Side-chain replacements in a nanobody directed at RepB

The starting design is a nanobody (VHH) modelled against a largely helical surface of the replication protein RepB from Bifidobacterium. All structures and outcomes described here are computed, and none has been measured experimentally.

Target sequence: MTIQTIRKKRPLPAKELAEAYGVSVRTIKYWNSQTREDWIDEQATLRESIRAYHDDDGHSWSQTAEHFNMTQGAVRQRAYRARKEREAEAKAARPE

Starting nanobody: QVQLQESGGGLVQAGGSLRLSCAGSGRTSSILIMAWFRQAPGKEREFVSSILLRRGIPVYRDSVKGRFTIARDNAANAVYLQMNSLKPEDTAVYYCAAGYSITDFPYWGQGTQVTVSS

Backbone model:
């Protein structure tokens, strides 16, 4: 198995990745989980950027879609999700 | 989209040290992970070390653990590989790679030669 064959297709079993990379299976599982966490954080940052570009900066959905190189449906969906995330964060920050 | 430039390779005696650098340019803001791979003549390219750029979490191939240290400089869009206690078997072309997951490295540098003499 070469590094070229580990390119993004279907997830390989952790044992195969561990052998290919010369690390333990535990290391592969930890590494993959931390990479997934970073991706989740980046997606949340992107959603908030989309929301701010439309909601705060006053750009249309058409302008927002063009700016982020996405469809109008995609930017609307992400902005809506970001608004919900902001609402949830604000609620959680309230004193009891 | 992302260009990577390695530097710092050279000839060093066994037991010596060397520091490799990899500078990134272009659309680097979406890159989540950077890594070092190496390839000796007649052998397959193998993983050496990686670092998650947002959290600074390193991973090392077992055979280099304790001898090599990877570090990031996010302000410079760069990563470094400090190689200590070098052995002749560390001789290879070292490649910098960047990507999005442990199995997704679309960007590669041209490589820098490291030669460890006995």
């Amino acid at each position: 198995m070469t590094i070229q064959t580990i390119r993004k297709k279907r997830p390989l079993p952790a044992k195969e990745l561990a052998e290919a990379y010369g690390v333990s299976v535990r290391t592969i599982k930890y590494w993959n989980s931390q990479t997934r966490e970073d991706w989740i954080d980046e997606q949340a940052t992107l959603r908030e950027s989309i929301r701010a570009y439309h909601d705060d900066d006053g750009h249309s959905w058409s302008q927002t879609a063009e700016h982020f190189n996405m469809t109008q449906g995609a930017v609307r969906q992400r902005a809506y999700r970001a608004r919900k995330e902001r609402e949830a964060e604000a609620k959680a920050a309230r004193p009891e | 989209q992302v260009q990577l430039q390695e530097s710092g390779g050279g000839l060093v005696q066994a037991g010596g040290s060397l520091r490799l650098s990899c500078a990134g340019s272009g659309r680097t803001s979406s890159i989540l992970i950077m890594a070092w791979f190496r390839q000796a003549p007649g052998k397959e390219r193998e993983f050496v070390s990686s670092i998650l750029l947002r959290r600074g979490i390193p991973v090392y191939r077992d055979s280099v653990k304790g001898r090599f240290t990877i570090a990031r400089d996010n302000a410079a869009n760069a990563v470094y590989l400090q190689m200590n206690s070098l052995k002749p078997e560390d001789t290879a072309v070292y490649y910098c790679a960047a990507g999005y997951s442990i199995t997704d490295f679309p960007y590669w540098g041209q490589g820098t030669q490291v030669t460890v003499s006995s």

Residues are numbered sequentially along each chain, not by an antibody scheme. The nanobody's I33, F47, S50, V59 and I102 surround target W31. In CDR2, L52 and I57 rest on target Q34, while R55 forms salt bridges with target E37, D38 and D41. Framework residues R61 and D62 hydrogen-bond to the target backbone at Y21 and G22. Each trial makes replacements in the baseline, the best nanobody so far.

1. With I33T, S50N, I102T and D104G, the modelled interface deteriorates sharply. The former I33, S50 and I102 all pack on target W31, and the variant has no reliable pose. Surrounding the indole ring with more polar groups may be costly, though no single replacement can be blamed.

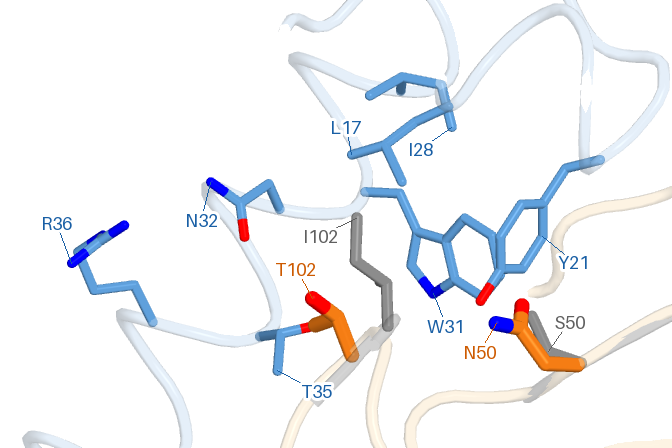
I102T and S50N laid onto the baseline pose near target Y21, W31 and N32, with old side chains gray, new ones orange and target residues blue. Here and below, any dashes link polar atoms that lie close in one sampled model; some don't hold up in repeat predictions, and the text doesn't count them.

2. L52P with I57V is predicted to be harmful. Baseline L52 covers target Q34 and T35, and I57 covers Y30 and Q34. The variant cannot be placed with confidence; shorter side chains and proline's backbone constraint may compromise this CDR2 packing.

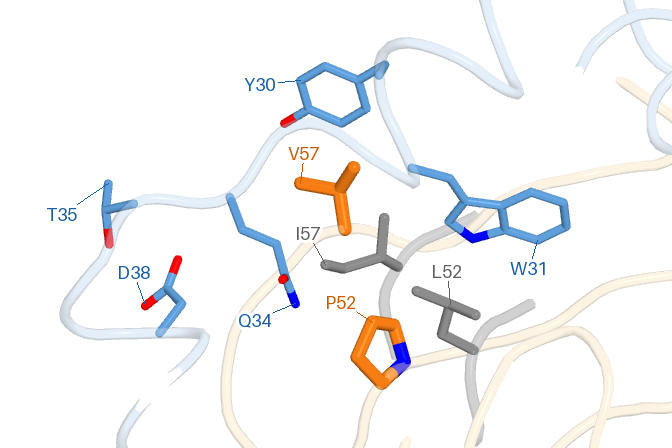
L52P and I57V beside target Y30, Q34 and T35.

3. For L52I, Y100W and D104L, predicted affinity is lower. Of the original residues, only L52 packs appreciably on the target, since Y100 grazes target T35 and D104 has no stable partner. No dependable pose emerges, and the old contacts do not identify the cause.

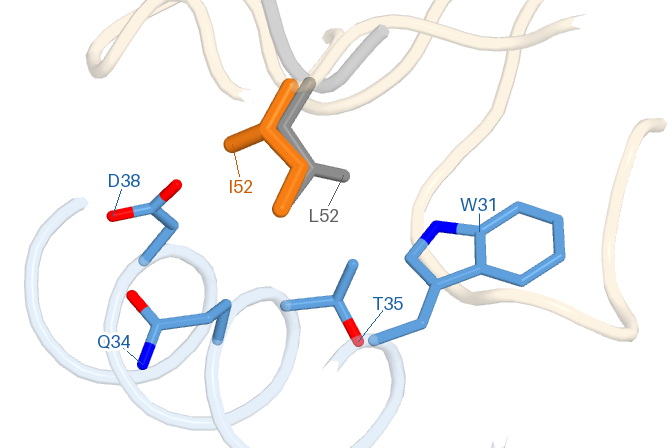
L52I beside target Q34, T35 and D38.

4. R55N and T103R are predicted to diminish binding greatly, leaving the pose uncertain. Asparagine cannot reproduce the salt bridges from R55 to the target's acidic patch. Meanwhile, a long, charged arginine takes the place of T103 against hydrophobic target I6 and L17. Either could be responsible.

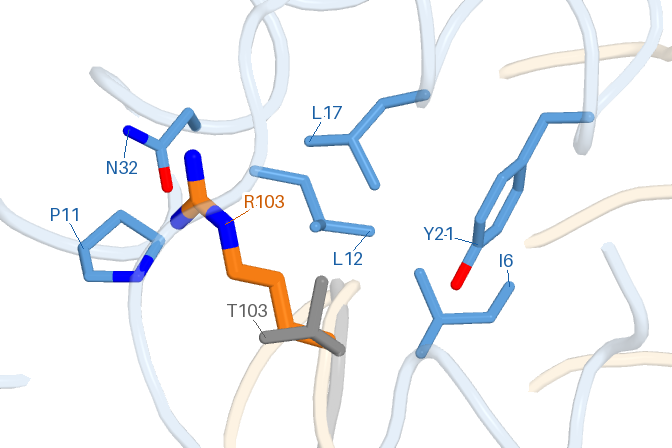
T103R laid onto the baseline pose near target I6, L17 and Y21.

5. The combination of L52Y, R54K and I102V is predicted to be harmless but brings no gain. The pose shifts: Y52 packs on target W31 instead of Q34 and T35, and K54 only brushes target D41. V102 keeps the backbone hydrogen bond to target Y21 but no longer reaches I28 or N32. New CDR1 contacts, including a salt bridge from R27 to target D57, may compensate.

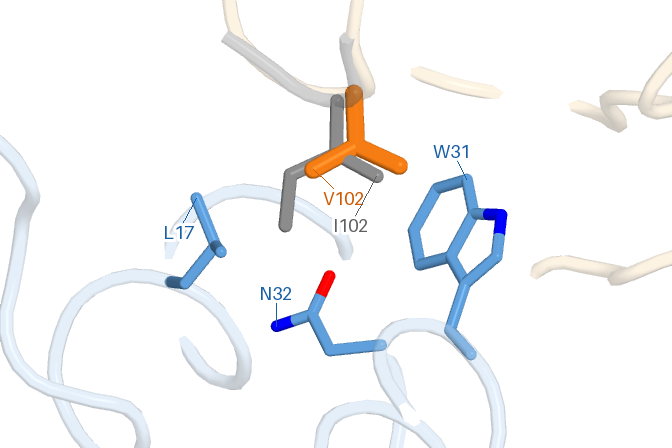
I102V near target L17, W31 and N32, with the old binder laid onto the new pose.

6. After S29A, I33Q, V59I and I102N, the modelled interface improves, and this variant becomes the baseline. Q33 hydrogen-bonds to target W31 where isoleucine only packed, and the larger I59 reaches target Y30 as well as W31. N102 gives up target I28 but hydrogen-bonds to N32, while A29 has no stable contact. Polar groups can apparently sit beside the tryptophan when they find partners, although the credit is shared.

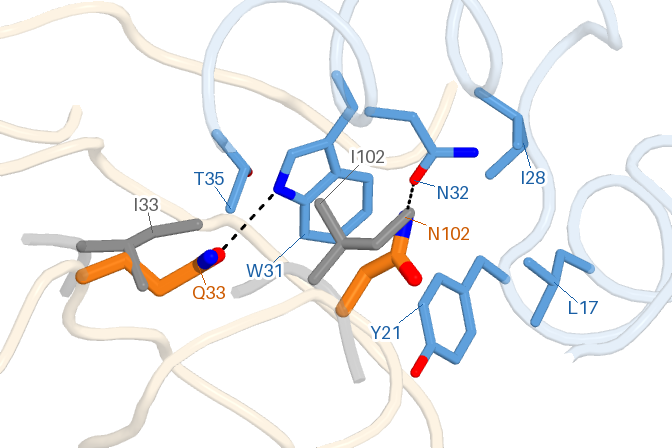
I102N and I33Q beside target Y21, W31 and N32.

7. Predicted affinity is far lower with R55H, Y100H and D104N, and no trustworthy pose remains. In the baseline, R55 pairs with target E37 and D38, and D104 with target R7. Mostly neutral histidine and uncharged asparagine would forfeit these salt bridges, a plausible source of the decline.

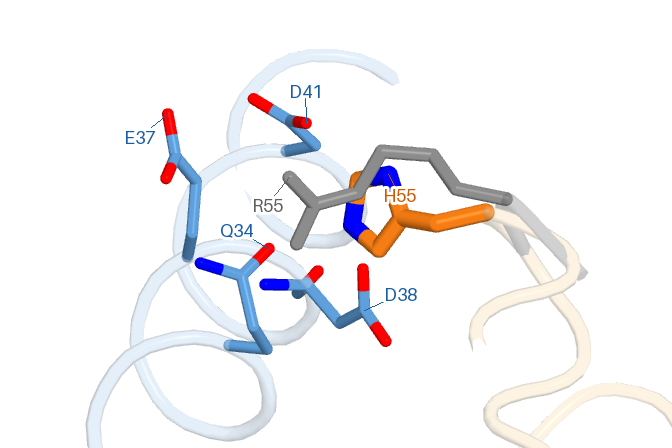
R55H laid onto the baseline pose near target Q34, E37, D38 and D41.

8. Q33M, R55P and P106A together are predicted to be very harmful. The residues removed supply the hydrogen bond to target W31, salt bridges to the acidic patch and packing on target R7, respectively. The variant's placement is unresolved, but proline at 55 clearly offers neither arginine's charge nor its reach.

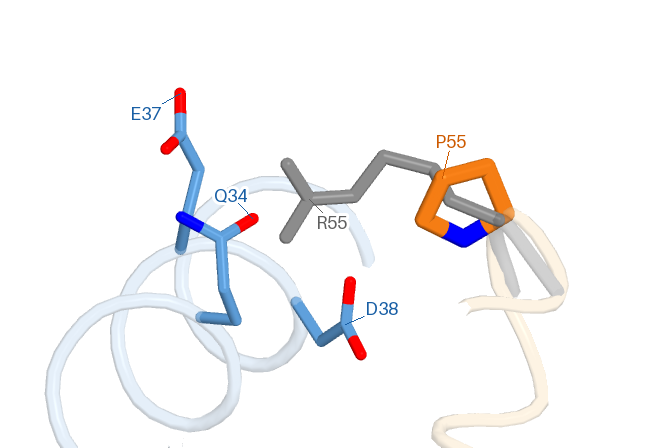
R55P laid onto the baseline pose near target Q34, E37 and D38.

9. The modelled interface deteriorates with L32R, R55E and I57Y. In a shifted pose, R32 retains packing on target E42 but loses W39, and Y57 retains target Y30 but loses Q34. E55 leaves the acidic patch and scarcely meets target Y30, as repulsion between like charges would suggest.

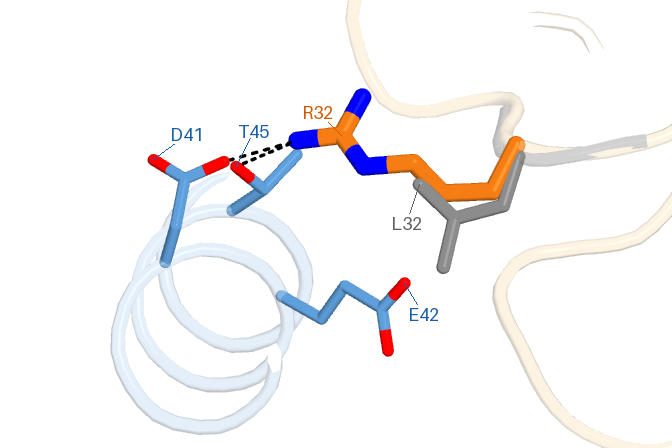
L32R near target D41, E42 and T45, with the old binder laid onto the new pose.

10. I57L with N102K is predicted to diminish binding. L57 trades target Q34 for W31, and K102 packs on target N32 without asparagine's hydrogen bond to it. As the nanobody shifts, F47 and S50 lose target W31 and Q33 loses its hydrogen bond there, suggesting a poorer fit around the ring.

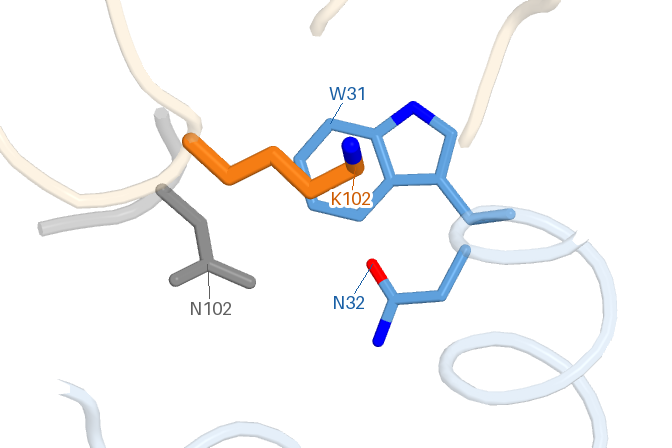
N102K near target W31 and N32, with the old binder laid onto the new pose.

11. I57T and I59V leave predicted affinity essentially unchanged, so the baseline stands. T57 still packs on target Y30, and its hydroxyl can account for a new hydrogen bond to Q34. V59 keeps target W31 but loses Y30. R55 exchanges its hydrogen bonds to target Q34 for a salt bridge with D41, and these gains and losses appear to balance.

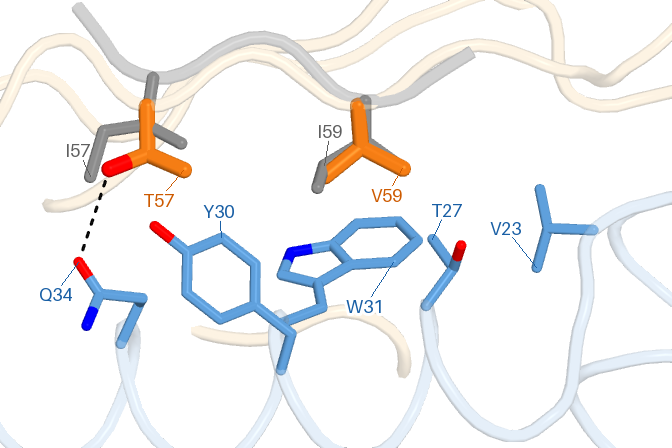
I57T and I59V beside target Y30, W31 and Q34.

12. The pair R55K and N102D is predicted to be harmless, though not an advance. K55 preserves the hydrogen bond to target Q34 and the salt bridge with E37, suggesting that lysine can stand in for arginine. D102 abandons target Y21, W31 and N32 for a backbone hydrogen bond with T35. Fresh packing elsewhere, such as F37 on target Y21, may offset this.

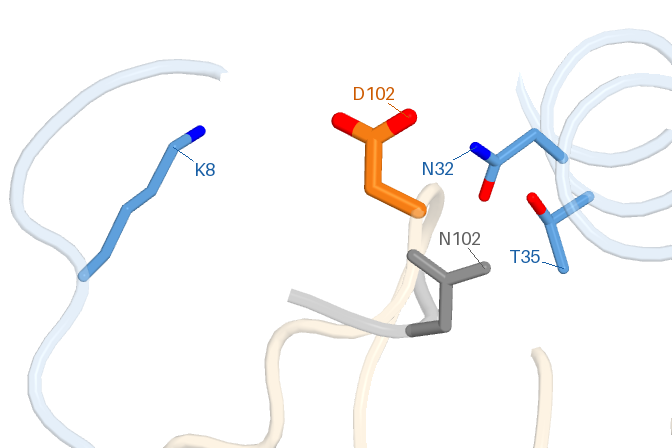
N102D near target K8, N32 and T35, with the old binder laid onto the new pose.

13. With S50G, N102R and D104Y, predicted affinity is lower. R102 hydrogen-bonds to target N32 and Q34, and Y104 swaps the salt bridge with target R7 for a hydrogen bond and packing that extends to F68 and N69. However, the pose shifts, G50 and F47 lose target W31, and Q33 loses its hydrogen bond to it. The new contacts seem not to repay those lost at the tryptophan.

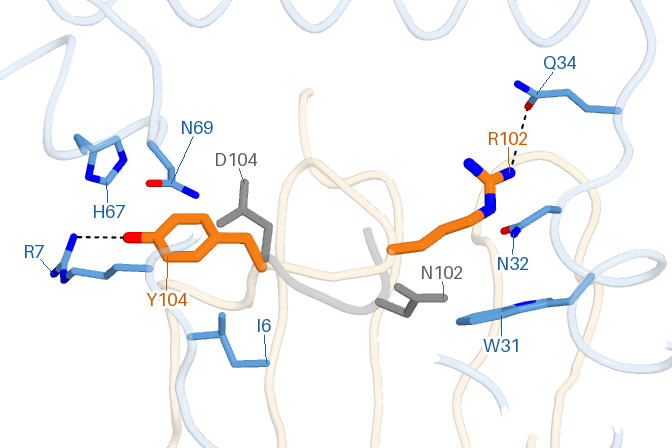
N102R and D104Y near target R7, N32, Q34 and N69, with the old binder laid onto the new pose.

14. S50H, R55F, Y100N and D104Y are predicted to diminish binding severely. The model finds no convincing arrangement. Histidine may crowd target W31 where the small serine fits, and the aromatic rings at 55 and 104 cannot maintain the former salt bridges.

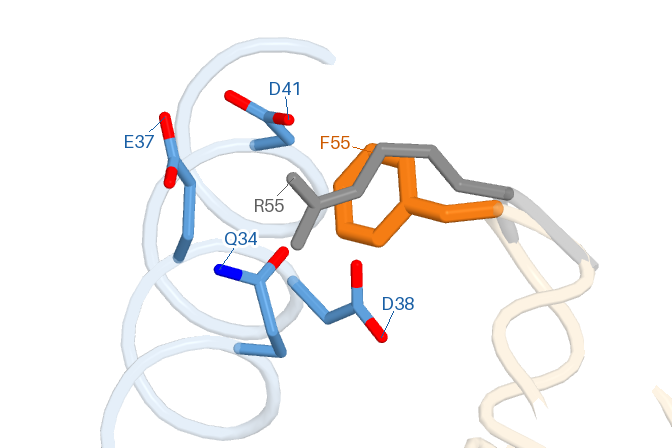
R55F laid onto the baseline pose near target Q34, E37, D38 and D41.

15. L52I with Y100R is predicted to be helpful, and both are carried forward. Whereas Y100 only skims target T35, R100 forms a salt bridge with E42. I52 keeps target Q34 and adds D38, while R54 and R55 gain salt bridges to target D38 and D41, respectively. Better charge pairing is a likely explanation. L52I also appears in trial 3, so its outcome depends on the accompanying residues.

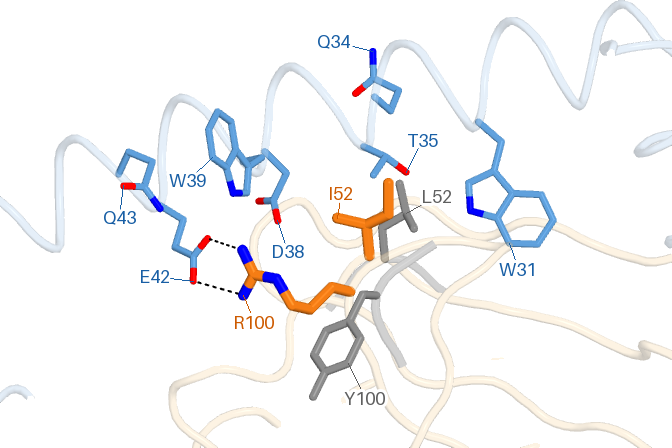
L52I and Y100R beside target Q34, T35, D38 and E42.

16. On introducing A29S, L32S and N102M, the modelled interface improves, giving a new baseline. M102 loses the hydrogen bond to target N32 but packs across Y21, I28, W31 and N32, a surface that plausibly suits flexible, nonpolar methionine. S29 has no lasting contact, and S32 relinquishes target W39 and E42. Elsewhere, R54 gains a salt bridge with target E42 and F105 settles on W31.

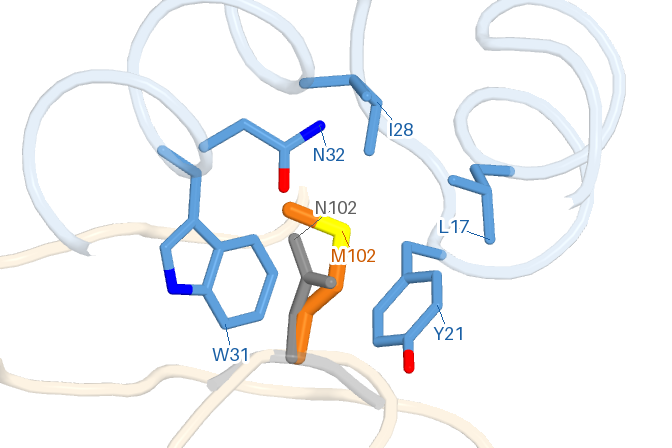
N102M beside target Y21, I28, W31 and N32.

17. Predicted affinity falls steeply with S50D, R54A and R55H, and the pose is no longer credible. The baseline's R54 pairs with target D38 and E42, and R55 with E37 and D41. Removing both arginines while placing a carboxylate beside target W31 probably harms charge pairing and packing alike.

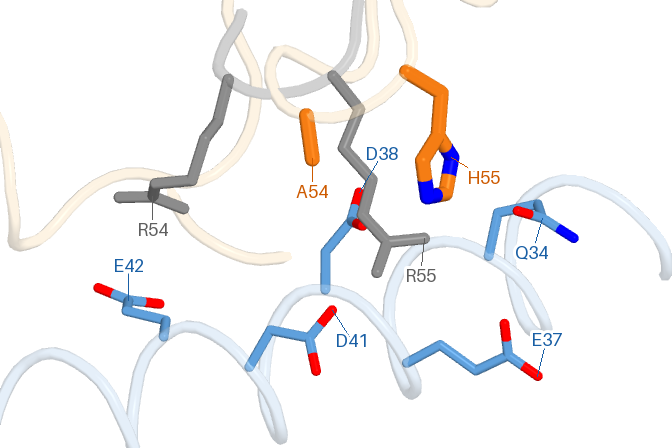
R55H and R54A beside target E37, D38, D41 and E42.

18. R100L and M102L are predicted to be harmful. L100 cannot maintain the salt bridge with target E42 and merely grazes T35. Branched L102 keeps target Y21 and W31 but loses I28 and N32, while F105 also leaves W31. Hydrophobicity alone seems insufficient at 102, though the lost charge confounds the comparison.

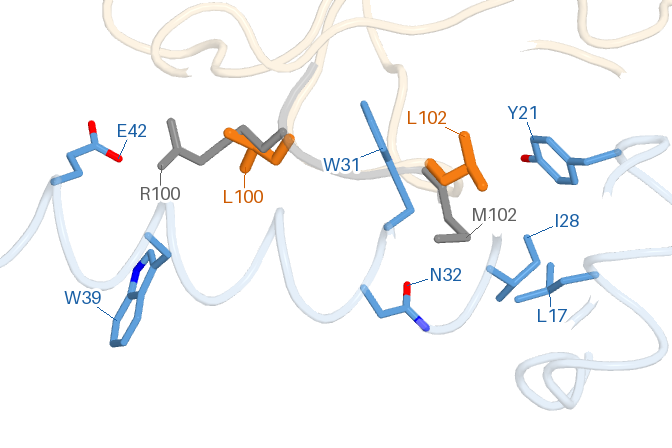
M102L and R100L beside target Y21, I28, W31, N32 and E42.

19. With S50L, I52Q, M102V and T103L, the modelled interface deteriorates markedly. L50 still packs on target W31, and L103 gains packing on target I6 and L17. However, Q52 loses target D38, V102 loses I28 and N32, and the salt bridge from R54 to target E42 disappears. These losses only partly explain so large a decline.

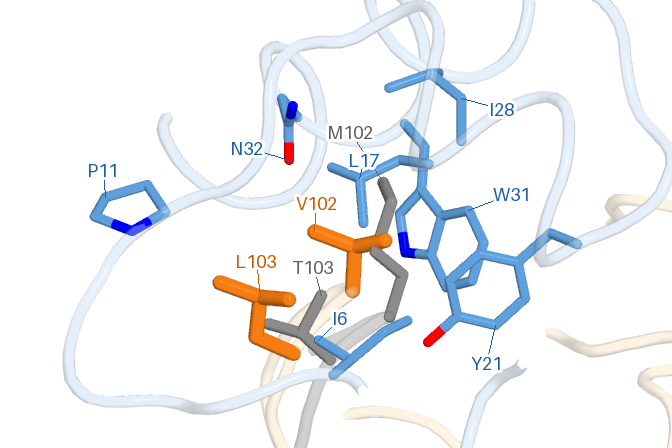
M102V and T103L beside target I6, L17, Y21 and W31.

The best design overall comes from trial 16 and differs from the start by L32S, I33Q, L52I, V59I, Y100R and I102M. Its predicted affinity is far higher, and its interface is modelled with confidence.

Final nanobody: QVQLQESGGGLVQAGGSLRLSCAGSGRTSSISQMAWFRQAPGKEREFVSSIILRRGIPIYRDSVKGRFTIARDNAANAVYLQMNSLKPEDTAVYYCAAGRSMTDFPYWGQGTQVTVSS

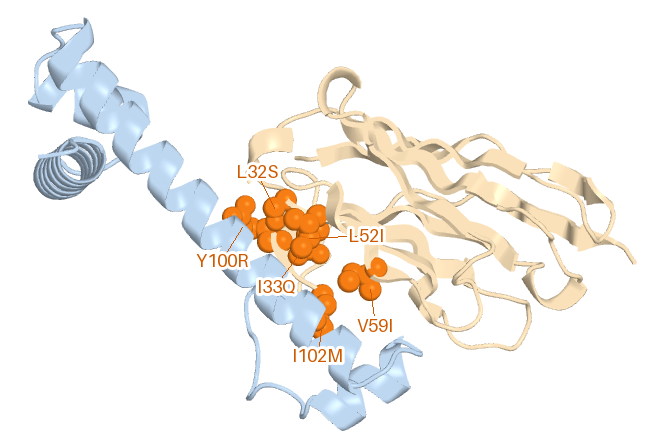
The final complex, with the target pale blue, the binder pale orange and side chains that differ from the start as orange spheres.

The predictions favor a binder that encloses target W31 and its neighbors. Nanobody F47, I59, M102 and F105 provide nonpolar packing, Q33 hydrogen-bonds to target W31 and T35, and R61, D62 and the backbone of 102 hold the target at Y21 and G22. Position 50 appears to need a small side chain such as serine, since every variant with a larger residue or glycine there fares worse. Position 102 tolerates several chemistries, with methionine covering target Y21, I28, W31 and N32 in the best design. Isoleucines at 52 and 57 suit the surface around target Q34, and threonine is tolerated at 57.

The predictions also favor positive side chains at nanobody positions 54, 55 and 100, facing target E37, D38, D41 and E42. Position 55 gives the most consistent signal, as only the variant with lysine holds level when its arginine is replaced. Because replacements are always tested in combination, these preferences remain inferences. They argue against neutral or acidic residues opposite the acidic patch, and against gaining peripheral contacts at the expense of the fit around target W31.